# An antibody Fv against a CENP-V/GFA domain protein

Target, a CENP-V/GFA domain-containing protein from Eurotiomycetidae: MSFKGICNCGNIQVSLDQQPEVTLICHCRNCTKAGGGPFSINYAVEDSTANINDPHASLKIYEDANTDSGNRIQRQFCGNCGSPILSKSPKYPRMSIFKAMLFEELSPPSMEVFTGSRVGFLEPIEGAEQG

Starting Fv, heavy chain (HC) and light chain (LC): VH: QVQLVQSGSELKKPGASVKVSCKASEYTKTLKYINWVKQAPGQGFEWMGWINTDTGKPTYAQGFTGRFVFSLDTSVSTAYLQISSLKAEDTATYYCANDRTFALDYWGQGTTVTVSS VL: DVVMTQTPPSLPVNPGEPASISCRSSQSLLEFLRFLLHHWYLQKPGQSPQLLIYKARIRSSGVPDRFSGSGSGTDFTLKISWVEAEDVGVYFCSQFNGTSFTFGGGTKLEIK

In silico complex, binder last:
Amino acid sequence: MSFKGICNCGNIQVSLDQQPEVTLICHCRNCTKAGGGPFSINYAVEDSTANINDPHASLKIYEDANTDSGNRIQRQFCGNCGSPILSKSPKYPRMSIFKAMLFEELSPPSMEVFTGSRVGFLEPIEGAEQG
Amino acid sequence: QVQLVQSGSELKKPGASVKVSCKASEYTKTLKYINWVKQAPGQGFEWMGWINTDTGKPTYAQGFTGRFVFSLDTSVSTAYLQISSLKAEDTATYYCANDRTFALDYWGQGTTVTVSS
Amino acid sequence: DVVMTQTPPSLPVNPGEPASISCRSSQSLLEFLRFLLHHWYLQKPGQSPQLLIYKARIRSSGVPDRFSGSGSGTDFTLKISWVEAEDVGVYFCSQFNGTSFTFGGGTKLEIK
């Protein structure tokens, strides 16, 4: 049975072969701007385990060259409702980084990255590695 | 559960060729990348590359381009490693391993190739 | 290239005692995904390797909870809270860097 996520308008569905065991939190400014929250929370999966169903061709791609990591990041989002869907890095071509809040259940975070940019009112998440 | 069964050990002379097989169990549709790994006697592991089981496209690690060929026969769920022009330094145990979630989660039992004159 | 330095190379332990194995990457693993790409394997005598810990911290199916992994940046640790006779073998760390795998030199765990 697959693990499913959907954008706000329903035009884009994502299915993963199974719920990943953990999530990854990113505090970088590009992630916070892209999602409008104080961090992004993500499922990093191998491409072959994921399927994107986009029958309305709503998926749009933005090339984000000005990132905290210095790497070019491809951000994919729904052009109809604006929901962020996934990111891809050319450094990890076999991997897709889906926005975990699209999905029906949220796995615990294993790591927080770019924690120097964590907003001041948040505490580190207990049990997550800090980076 | 995935099982990978490799062909038997081989004794070869320098300059010969060898073809190692790696047969997957009935659960082959969950195998996306089959990797090959070399373990020389008394040494650690060297990653040799992988083959994409959907496309048959191989990717080779640096140092394993040329004499090493990965191939796939999907009709019998079997991956192959062929080593041509064998050298003494090719003496090793060769493993196939499934790569899922970027970890080598299931390994074959290994095939020892011995190259001696 | 990334070099994985593993210590100690040999680890004799009395049964029931804890064990700790260290693995250091020549490059920081603080990039967005590097933590998720560090793994541990066990090669028992006469056997092929088996995946023990993946994504630095997650036990593979069937692995007892006395095994645990931790780490960040360049430093990763495998701990056994108490050693049993069946734990004998060679432990290897590994890293996938997005395009290739690299392995540590191994730690031979032995019963005293």

Numbering is sequential along each chain, and residues without an HC or LC label belong to the target. The site combines hydrophobic strand residues (L24, A44, M95, V113), an acidic strand residue (E46), a helix carrying S48, and loops bearing D17, E21, Y92, R94 and E129.

All structures are computed, and the effect of each sequence change is inferred from those models rather than measured. Each design is compared with the parent sequence, the best one so far.

## Target loops at D17 and E21

The first design swaps LC E to D at position 31 and I to F at position 58. The thing to know about this pair is that it strengthens the predicted interaction. LC F58, in CDR-L2, keeps the isoleucine's contact with E21 and also reaches V22, plausibly because its ring is broader. LC D31 grazes Y92, where the glutamate had no steady partner. Either could be responsible, and both carry forward.

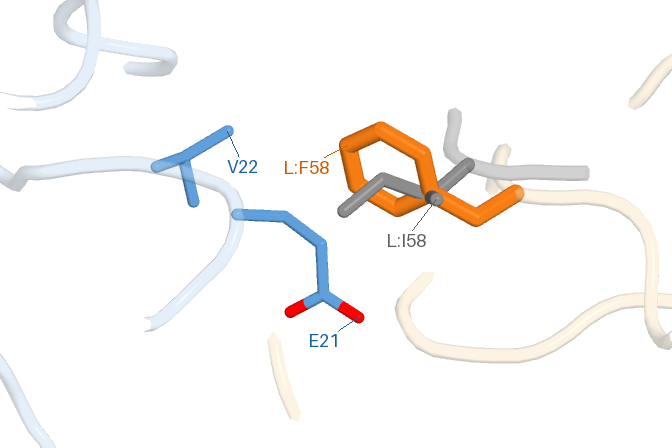
LC I to F at position 58 beside E21 and V22, with the old side chain gray, the new one orange and target residues blue. These views use one predicted model apiece and draw its polar contacts as dashes; only those that persist from model to model count as bonds in the text.

With HC R to Y at position 100 and LC R to S at position 57, the target is predicted to be engaged less well than by the parent sequence. HC Y100 hydrogen-bonds to D17 and rests on T49, whereas the arginine only brushed Q18. However, LC S57 gives up faint contacts with S110, G127 and E129, and the pose shifts. E21 loses its hydrogen bond to LC Y54 and its salt bridge to LC K55, which may outweigh the gain.

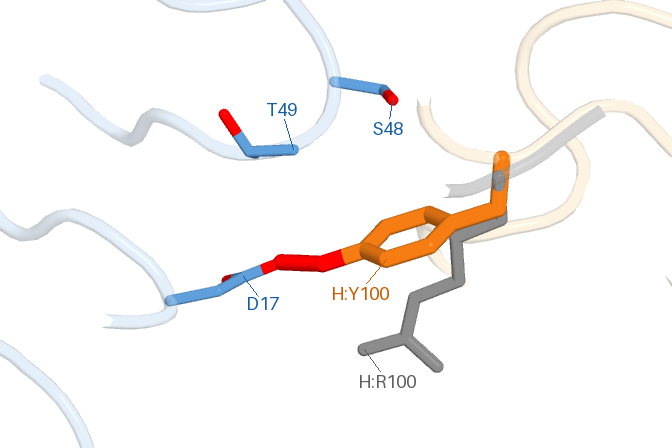
HC R to Y at position 100 near D17, S48 and T49, with the old binder laid onto the new pose.

## R94 and the hydrophobic strands

Relative to the parent sequence, HC D to W at position 99 with LC L to Y at position 30 greatly weakens the modelled association. HC D99 had formed a salt bridge with R94, which tryptophan cannot do, while LC L30 had no steady contact. Losing the charge pair is a plausible cause, but the model cannot place this variant reliably.

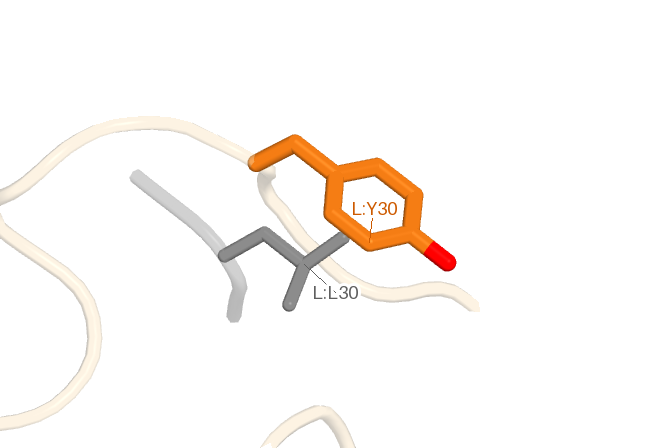
LC L to Y at position 30, with no target residue close enough to draw.

Swapping HC W to M at position 50 and LC F to R at position 96 weakens the predicted interaction. HC M50 still lies against R94, though without an aromatic face. LC R96 gains a salt bridge with E46 but puts positive charge beside R94, which the phenylalanine only skimmed. Repulsion may offset the new bridge, and LC F32 also leaves L24.

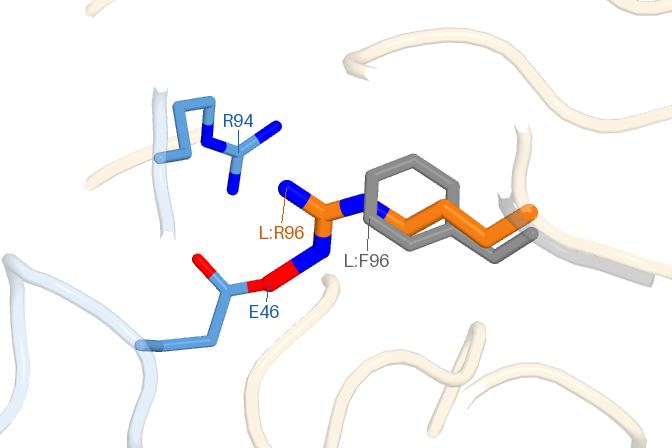
LC F to R at position 96 beside E46 and R94.

The variant with LC D to F at position 31 and F to L at position 32 is impaired in predicted binding. LC F32 had covered L24, I97 and V113; the leucine meets Y92 and I97, while LC F31 leaves the vicinity of Y92 for V113. The pose moves and both polar links to E21 again disappear, a possible reason for the decline.

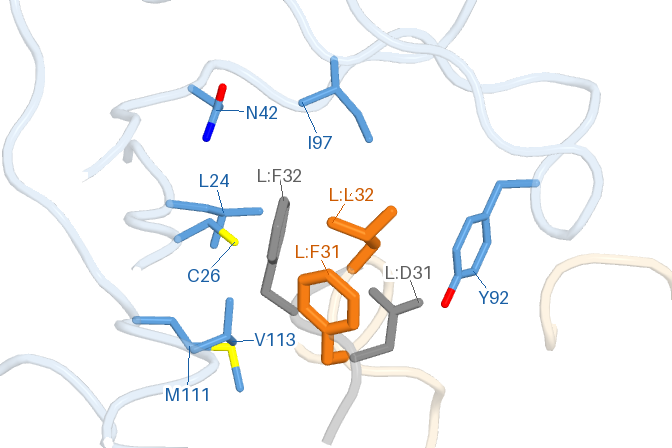
LC F to L at position 32 and D to F at position 31 among L24, C26, N42, Y92, I97, M111 and V113.

## CDR-H3 and CDR-L1

With HC T to R at position 30, HC R to Y at position 100 and LC L to E at position 29, the modelled target is engaged better than by the parent sequence. HC Y100 again trades a glancing contact with Q18 for D17 and T49, this time without the loss at E21. LC E29 replaces an unengaged leucine and forms a salt bridge with K91, as LC D31 now does too. HC position 30 has no steady contact before or after. Charge pairing at K91 probably helps, though no swap is isolated. All three carry forward.

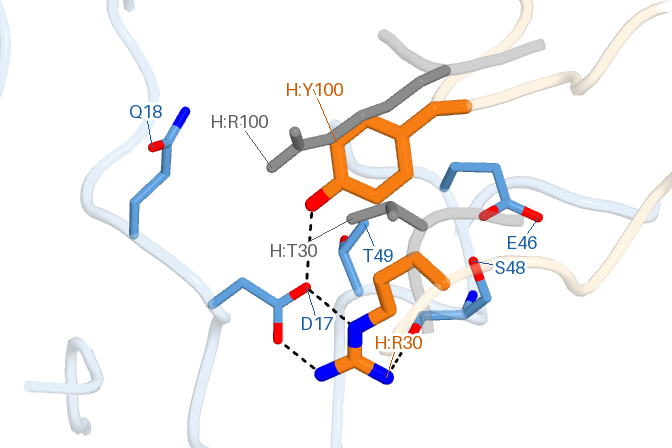
HC R to Y at position 100 and T to R at position 30, with D17, Q18, E46, S48 and T49.

Relative to the parent sequence, HC T to S at position 101 with LC F to P at position 32 strengthens the predicted association. Both sites lose contact: HC S101 only grazes E46 and T49 where threonine pressed on E46, and LC P32 keeps just V113 from a patch that included L24, I97 and M111. These losses do not explain the result. Proline may reshape CDR-L1, since LC Q27 gains a hydrogen bond to Y92. Both swaps join the parent sequence.

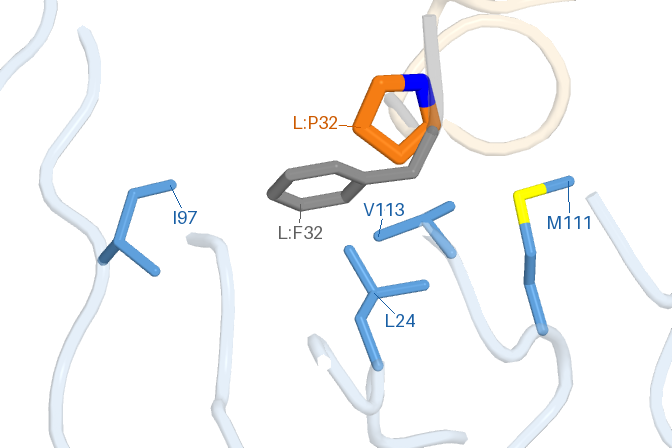
LC F to P at position 32 near L24, I97, M111 and V113.

## CDR-H1 and its neighbors

Combining HC Y to E at position 33 with HC D to W at position 99 sharply weakens the computed interaction. HC E33 takes over the salt bridge to R94, but the ring that lay against that arginine is gone. HC W99 sits on E46, while HC Y100 loses D17 and T49 and HC K29 loses a salt bridge to D17. Relocating the acid apparently cannot replace the original arrangement.

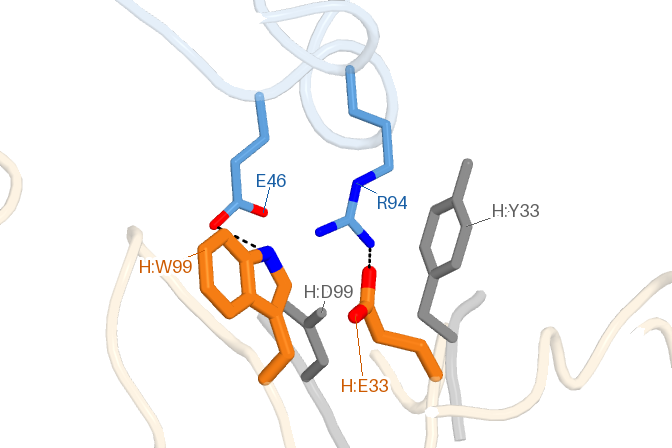
HC D to W at position 99 and Y to E at position 33 beside E46 and R94.

In predicted binding, the variant with HC K to N at position 32 and Y to E at position 33 is severely impaired. HC N32 touches S48 as the lysine did. HC E33 again exchanges aromatic packing for a salt bridge with R94, but both it and HC D99 now lie close to E46. Crowding these acids together is probably costly.

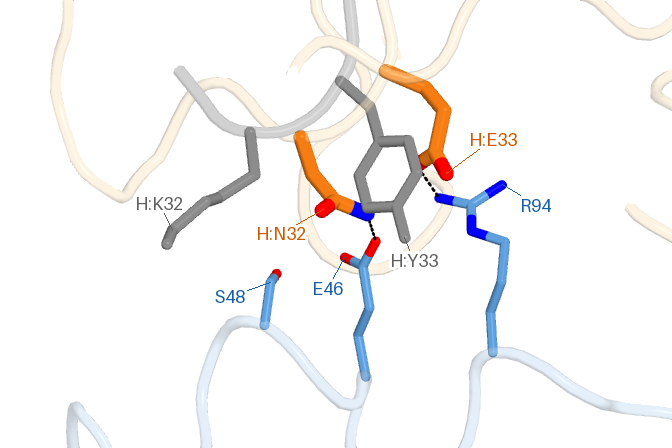
HC Y to E at position 33 and K to N at position 32 near E46, S48 and R94.

With HC K to R at position 32 and LC F to V at position 96, predicted engagement is better than for the parent sequence. HC R32 keeps the S48 contact, and LC V96 brushes Y92 where phenylalanine had no steady partner. Nearby, LC N97 gains a hydrogen bond to K91 and LC T99 settles on P93, so the smaller valine may let CDR-L3 sit closer. Both swaps are kept.

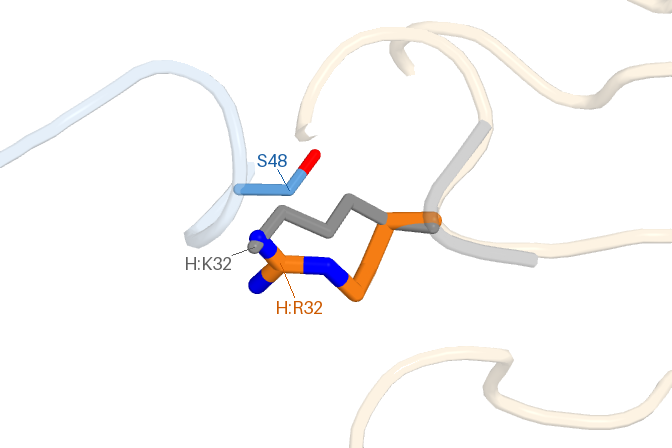
HC K to R at position 32 beside S48.

## The LC face

Relative to the parent sequence, LC L to W at position 36 with LC T to S at position 99 weakens the modelled association. Leucine lightly touched V22, L24 and A44; tryptophan presses on these and T23, and hydrogen-bonds to the A44 backbone. LC S99, lacking threonine's methyl group, only skims K91 and P93. That loosening may matter, but the otherwise richer contacts do not explain the decline.

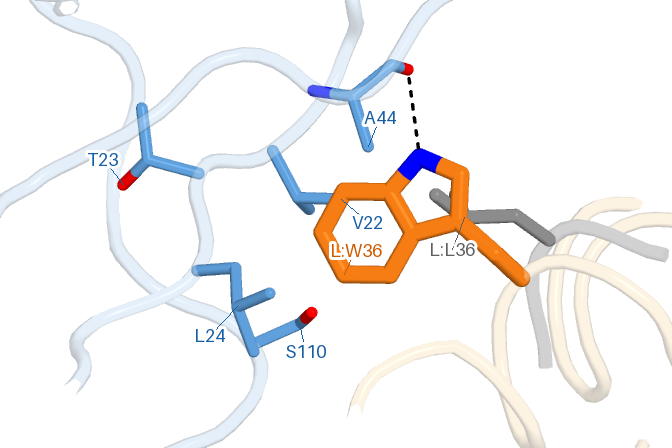
LC L to W at position 36 with V22, T23, L24, A44 and S110.

Swapping LC L to V at position 36 and L to W at position 37 greatly weakens the predicted interaction. The shorter LC V36 no longer reaches the target, and LC W37 meets M95 instead of the leucine's partner, Y92. The links from LC Q27 to Y92, LC D31 to K91 and LC F35 to M111 also vanish, suggesting a disturbed CDR-L1.

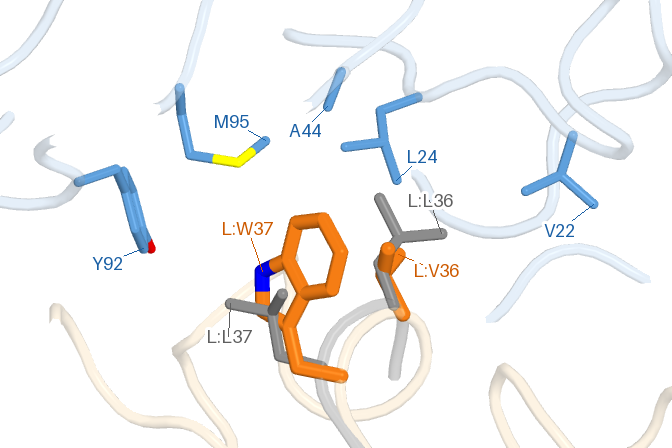
LC L to W at position 37 and L to V at position 36 near V22, L24, A44, Y92 and M95.

The variant with HC Y to F at position 33 and LC F to P at position 58 is heavily impaired in computed binding. HC F33 still lies on R94, minus the hydroxyl. LC P58 loses the contact with E21 and might distort CDR-L2. That is the more visible change, but a role for the hydroxyl cannot be excluded.

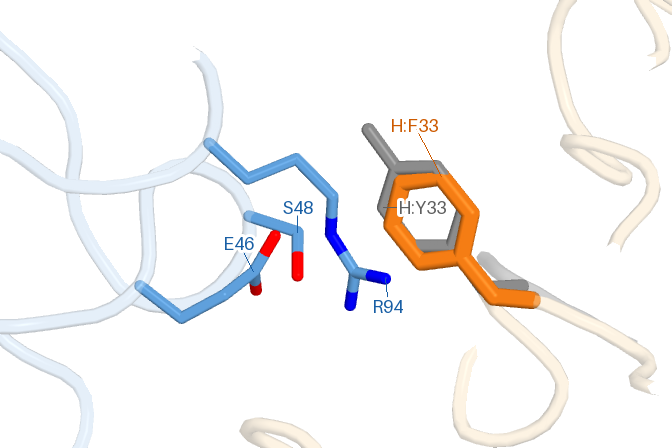
HC Y to F at position 33 near E46, S48 and R94.

With LC L to Y at position 33, F to R at position 35 and L to I at position 36, the target is predicted to be engaged far less well than by the parent sequence. LC Y33 keeps M95 but trades Y92 for L24, A44 and I97. LC R35 leaves M111 and E129 for M95, and LC I36 loses the leucine's light contacts. The pose shifts, giving HC R32 backbone hydrogen bonds to D47 and A50 but separating HC F102 from M95, LC Q27 from Y92 and LC D31 from K91. The reshaped loop seems to fit poorly.

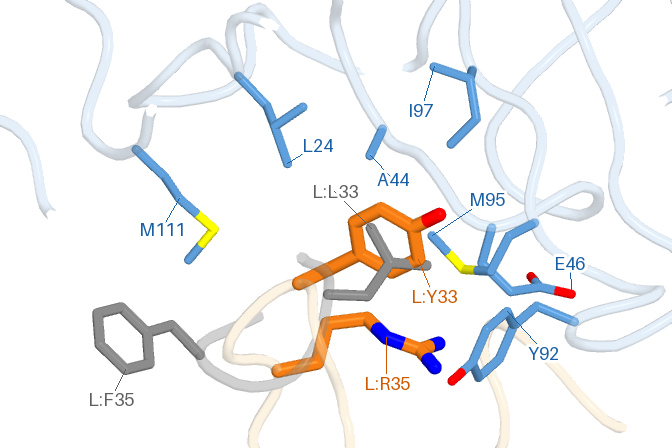
LC L to Y at position 33 and F to R at position 35 among L24, A44, E46, Y92, M95, I97 and M111.

## What the target favors

The best design is the one that adds HC R32 and LC V96. It also carries HC R30, Y100 and S101, and LC E29, D31, P32 and F58. Its interface is modelled with confidence, and its predicted binding is far better than the starting Fv's.

Its sequence: VH: QVQLVQSGSELKKPGASVKVSCKASEYTKRLRYINWVKQAPGQGFEWMGWINTDTGKPTYAQGFTGRFVFSLDTSVSTAYLQISSLKAEDTATYYCANDYSFALDYWGQGTTVTVSS VL: DVVMTQTPPSLPVNPGEPASISCRSSQSELDPLRFLLHHWYLQKPGQSPQLLIYKARFRSSGVPDRFSGSGSGTDFTLKISWVEAEDVGVYFCSQVNGTSFTFGGGTKLEIK

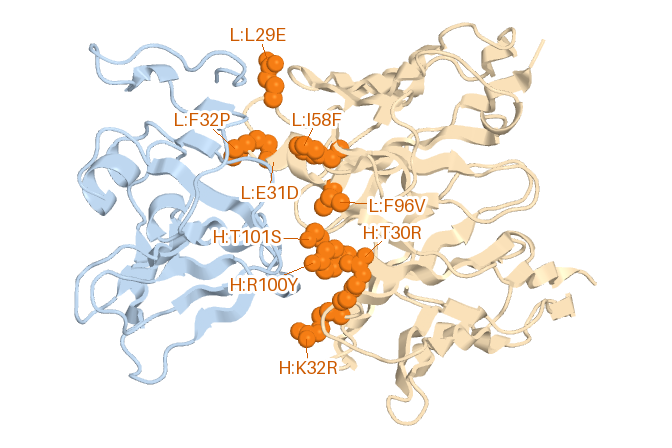
The final complex, with the target pale blue, the binder pale orange and side chains that differ from the start as orange spheres.

Because swaps came in groups, the preferences at individual positions are inferences. The predictions favor surrounding R94 with aromatics (HC Y33, W50 and F102) and an acid at HC position 99. They favor polar partners for K91 and Y92 (LC Q27, D31 and N97), with leucines at LC positions 33 and 37 against Y92 and LC T99 on P93. E21 is held by LC Y54, K55 and F58, and E129 by LC R34 and F35, with the latter also covering M111. HC Y100 bridges D17 and T49, while HC R32 rests on S48.

The predictions argue against extra acid near E46, positive charge beside R94, tryptophan at HC position 99, and changes that pull the LC away from E21, K91 or Y92. Added bulk on the hydrophobic strands is no guarantee of improvement: preserving the surrounding polar links appears to matter more.